# A nanobody against a Flavobacterium antibiotic biosynthesis monooxygenase

Target monooxygenase: MNVNLTAIIKSHPGKEDALKQILFELVKGSRTEEACLQYDLHQVADEPNIFIFHEIWRSAAELEAHGQTPHIVKFIKDSETILLEPVKVYITNKIA

Starting nanobody: QVQLQESGGGLVQPGGSLRLSCAASGSIFMFNLLGWYRQDPGKGRELVALIDSDGSTDYAGSVKGRFTISRDNAKNTVYLEMSSLKPEDTAVYYCNAALRHGDYLIFSFWGQGTQVTVSS

The target site combined a helical surface, running from A60 to E80, with a loop from L83 to V87 and the strand residues V3, L5, V89 and I91. It was largely hydrophobic, and the nanobody engaged it mainly through CDR1 and CDR3. Numbering is sequential along each chain and follows no antibody scheme. All structures and outcomes here were computed, not measured.

## 1. F107->H/S108->T

Once F107->H/S108->T was made in CDR3, the predicted interaction was severely undermined. F107 had rested against target G67, I72 and I76, while the backbone of S108 hydrogen-bonded to target Q68. The mutant could not be placed reliably, and neither substitution could be blamed alone.

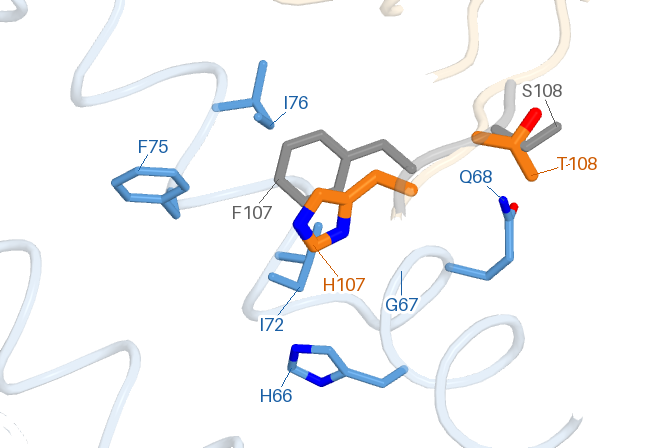
F107->H/S108->T near target G67, Q68, I72 and I76, with old side chains gray, new ones orange and target residues blue. In every panel, a dashed line is a polar contact in that particular model; the discussion ignores those that don't recur across predictions.

## 2. F29->V

Evaluated with F29->V in CDR1, the binder was predicted to bind about as strongly as the starting design, which was retained. Valine kept the contact with target E85 but lost P86. Elsewhere, binder F31 and L99 gained hydrophobic contacts, perhaps offsetting losses at binder S27 and F107.

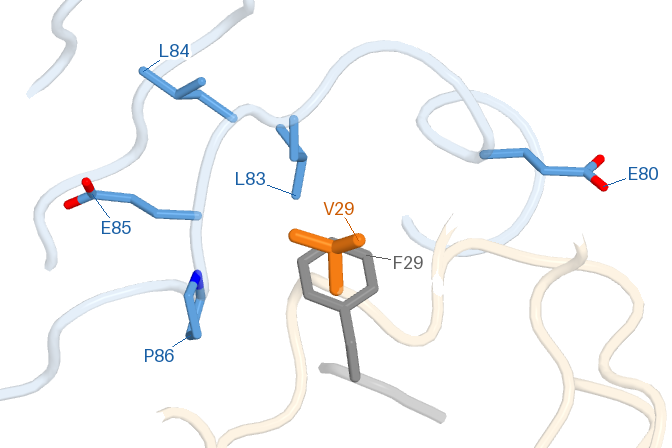
F29->V near target E85 and P86.

## 3. I106->R

For I106->R in CDR3, much weaker binding was computed. Isoleucine had lain against target V89, and the mutant had no dependable bound arrangement. A long, charged side chain probably suited this nonpolar patch poorly.

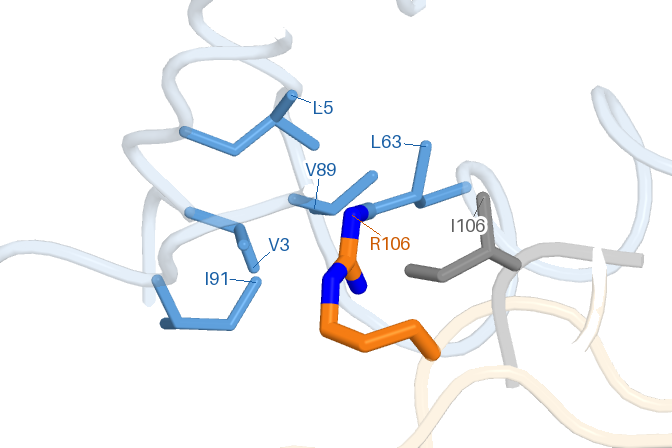
I106->R near target L5, L63 and V89.

## 4. H101->F

Once H101->F was made in CDR3, the modelled interaction was strengthened. Histidine had contacted target I91, whereas phenylalanine lay against K88 and V89, where a less polar ring plausibly fitted better. Although binder M30 lost target F75, this mutant became the working design.

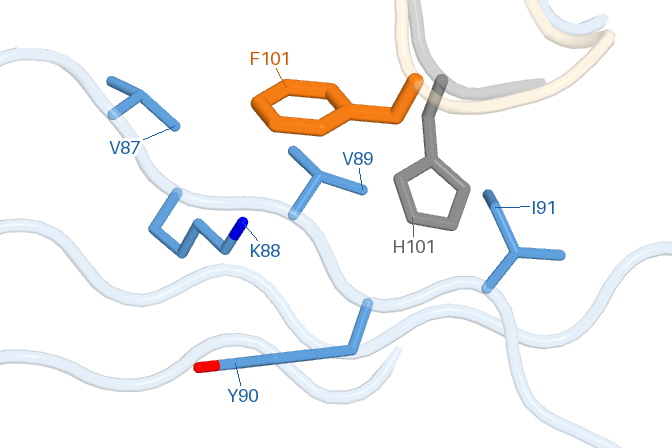
H101->F near target K88, V89 and I91.

## 5. S27->T/Y104->F

The mutant S27->T/Y104->F was predicted to bind more weakly than the working design. In CDR1, threonine touched target E80 but lacked serine's backbone hydrogen bond to it. In CDR3, phenylalanine kept tyrosine's contacts with target V3, A60 and I91. Either the lost bond or the missing tyrosine hydroxyl could have mattered.

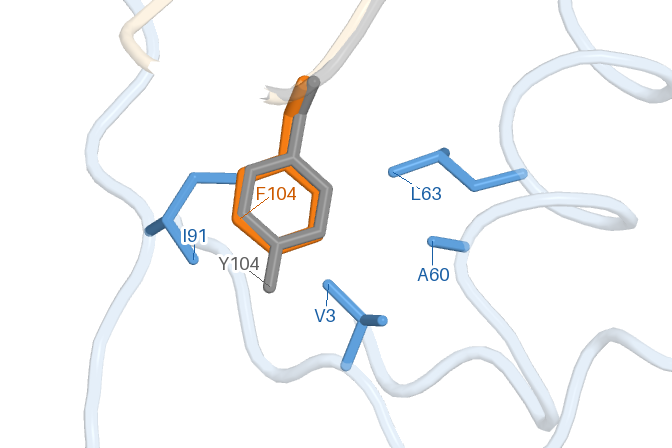
Y104->F near target V3, A60 and I91.

## 6. S27->L/F29->P

For S27->L/F29->P, computed binding was weaker. Position 27 lost its hydrogen bond to target E80 and found no lasting partner, while proline only grazed P86, where phenylalanine had met target E85 and P86. Binder M30 also lost target V87, suggesting that the pair had loosened CDR1.

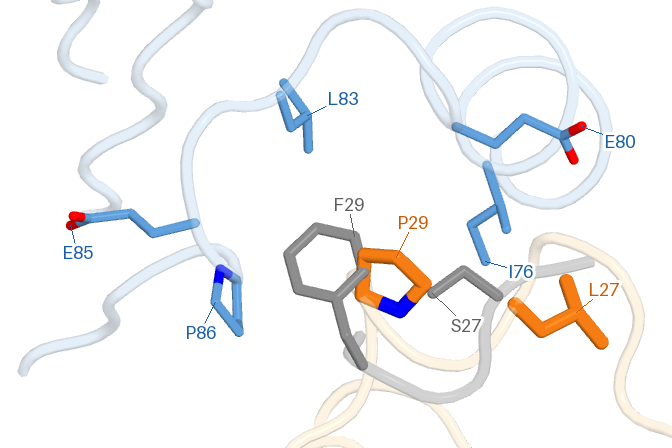
S27->L/F29->P near target E80, E85 and P86.

## 7. I106->L

Once I106->L was made, the predicted interaction was greatly weakened. Leucine retained target V89 and reached L63, while binder F101 lost target K88. These modest changes did not explain so large a decline, though the shifted branch point may have impaired the fit.

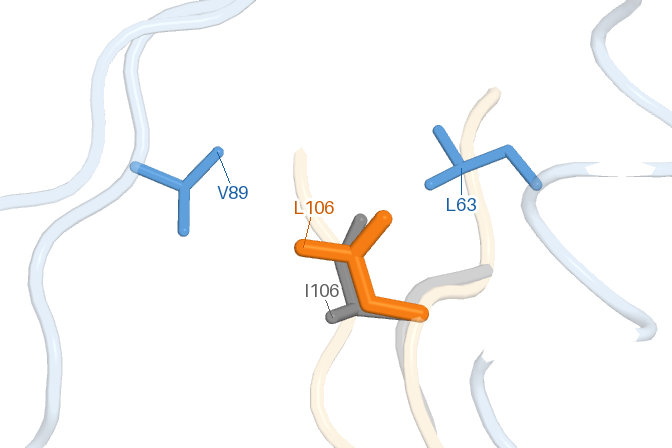
I106->L near target L63 and V89.

## 8. S108->L

Evaluated with S108->L, the binder was expected to bind far more weakly than the working design. Serine's backbone had hydrogen-bonded to target Q68, and no reliable complex emerged with leucine. Together with the earlier threonine-containing mutant, this suggested little room for a larger side chain.

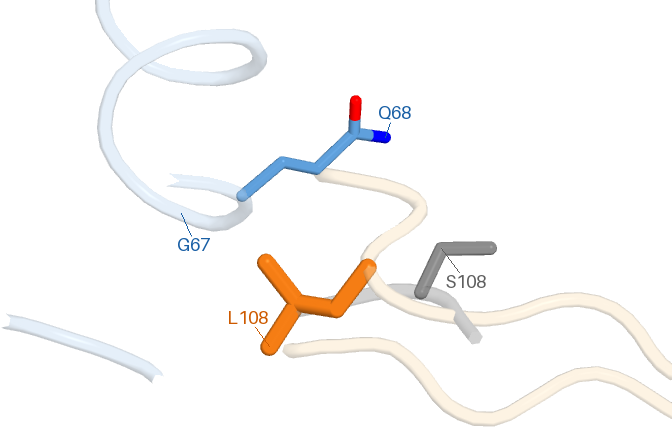
S108->L near target G67 and Q68.

## 9. L99->F

For L99->F in CDR3, much weaker binding was computed. Leucine had only brushed target V87, whereas the ring pressed against V87 and V89. However, binder M30 lost target V87 and binder F101 lost target K88, so the added bulk may have displaced its neighbours.

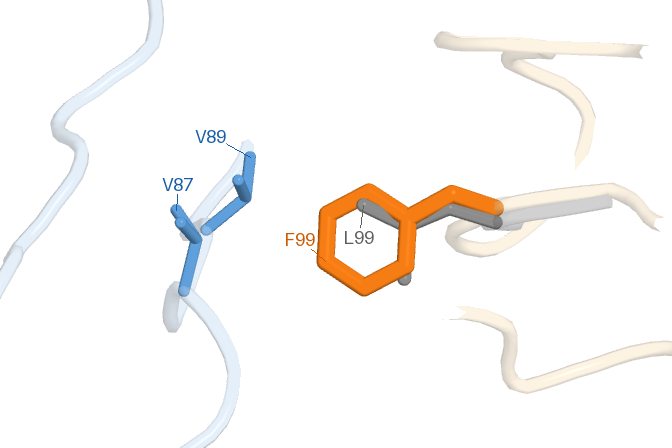
L99->F near target V87 and V89.

## 10. I106->V

Once I106->V was made, the modelled interaction was undermined. Valine still met target V89, so the contacts offered no clear explanation. Being one carbon smaller, it may have filled the space less completely.

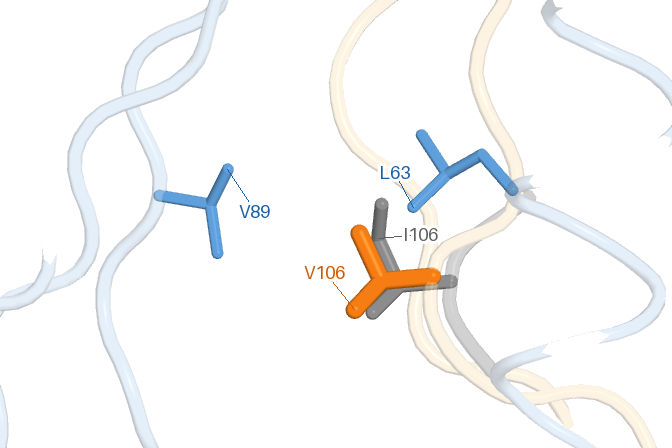
I106->V near target L63 and V89.

## 11. F29->L/L105->V

The mutant F29->L/L105->V was predicted to bind more strongly than the working design, and replaced it. L29 gave up target E85 and only skimmed P86, while V105 in CDR3 kept target E64. Binder M30 exchanged target V87 for I76 and E80, and binder L99 settled against target V87. The benefit may thus have been indirect, and could not be assigned to either substitution.

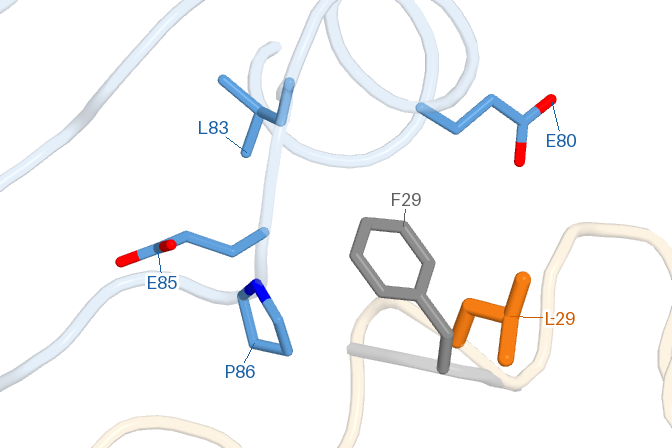
F29->L near target L83, E85 and P86.

## 12. M30->R/V105->L

For M30->R/V105->L, computed binding was far weaker. In CDR1, arginine kept target I76 and E80 and hydrogen-bonded to the I76 backbone, but lost L83. The restored L105 still touched target E64. Burying a charge among nonpolar residues was a plausible cost, although the reversion could also have contributed.

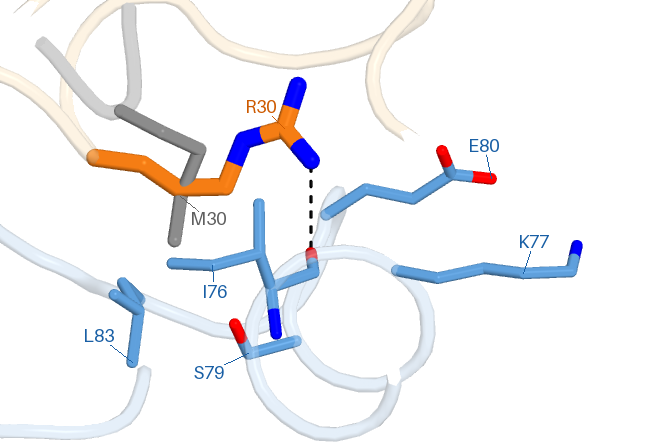
M30->R near target I76, E80 and L83.

## 13. F109->W

Once F109->W was made in CDR3, the predicted interaction was sharply weakened. Tryptophan retained target V73 and I76, but binder F107 lost target G67 and binder M30 lost target E80. The larger ring perhaps disturbed how both loops sat on the helical surface.

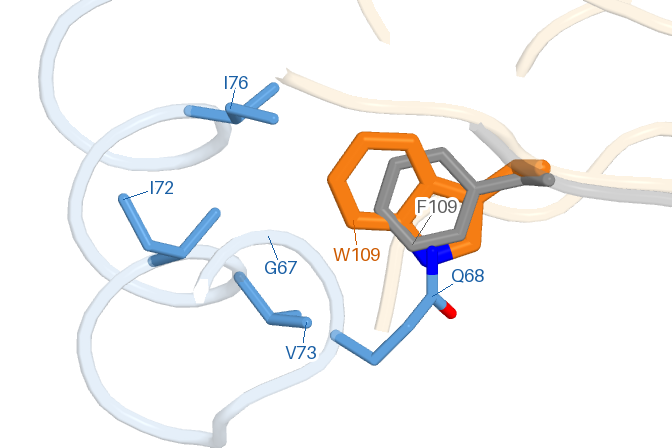
F109->W near target G67, V73 and I76.

## 14. F101->L

Evaluated with F101->L, the binder was expected to bind more weakly than the working design. Leucine kept target V89 and traded K88 for I91. Binder S27 and M30 both lost packing against target E80, and M30 also lost target L83. Since histidine had likewise been inferior, the position appeared to favor a side chain both aromatic and nonpolar.

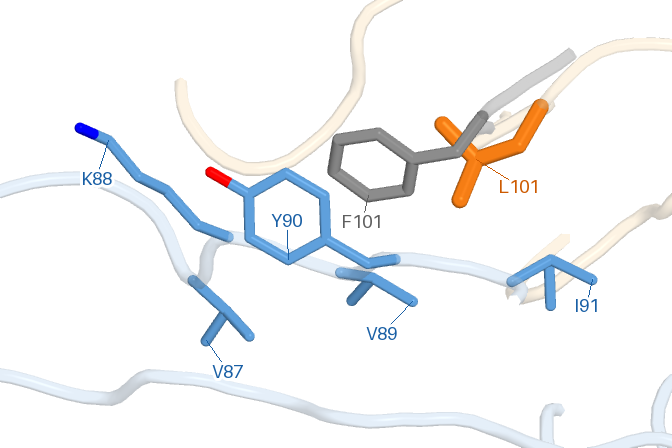
F101->L near target K88, V89 and I91.

## 15. M30->L

For M30->L, tighter binding was computed, and the mutant became the working design. Leucine kept target I76 and L83, left E80 and gained F75 and V87, suggesting that its branched shape fitted this hydrophobic cluster better. The backbone hydrogen bond of binder S27 moved from target E80 to the I76 backbone, while binder F101 lost target K88.

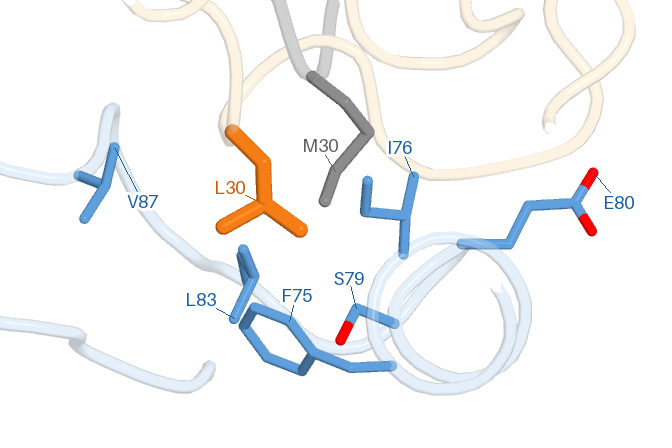
M30->L near target F75, I76, L83 and V87.

## 16. I106->F

Once I106->F was made, the modelled interaction was weakened. Isoleucine by then touched target L63 and V89, and phenylalanine added L5 and I91. The wider contact did not account for the decline, but with arginine, leucine and valine also disfavored, isoleucine's particular shape seemed to matter.

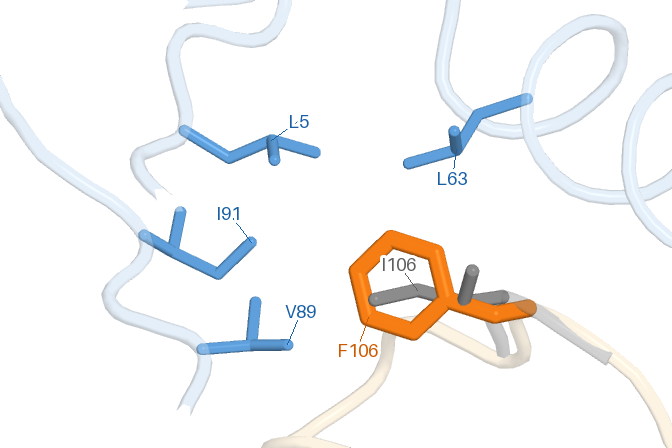
I106->F near target L5, L63, V89 and I91.

## The final design and the target's preferences

The best design carried F29->L/M30->L/H101->F/L105->V. Its complex was modelled with confidence, and it was predicted to bind far better than the starting nanobody.

Final sequence: QVQLQESGGGLVQPGGSLRLSCAASGSILLFNLLGWYRQDPGKGRELVALIDSDGSTDYAGSVKGRFTISRDNAKNTVYLEMSSLKPEDTAVYYCNAALRFGDYVIFSFWGQGTQVTVSS

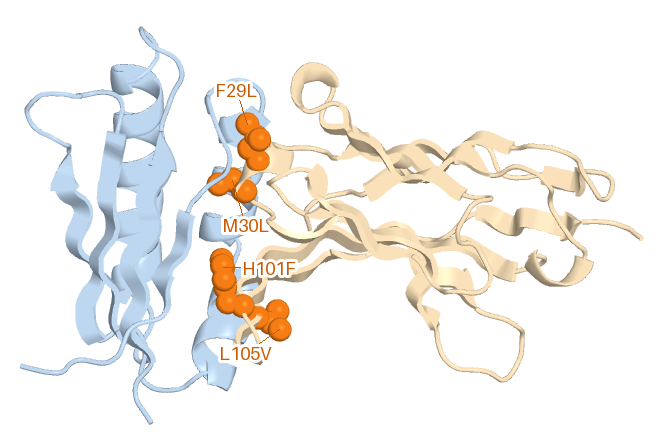
The final complex, with the target pale blue, the binder pale orange and side chains differing from the start as orange spheres.

In CDR3, the predictions favored closely fitted hydrophobic side chains: phenylalanine at 101 against target V89, isoleucine at 106 against target L63 and V89, and phenylalanine at 109 against target V73 and I76. Serine was preferred at 108, where the backbone bonded to target Q68. Binder Y104, V105 and F107 also carried the interface, though these positions were varied only in pairs.

In CDR1, the predictions favored leucine at 30, set among target F75, I76, L83 and V87, with S27 retained and hydrogen-bonding through its backbone. Position 29 accepted valine or leucine, and in the final model its backbone bonded to that of target V87.

The predictions argued against arginine in the hydrophobic patches, extra bulk at binder positions 99, 108 and 109, and even conservative replacement of I106. They favored side chains that fitted the available space over those that merely touched more of the target.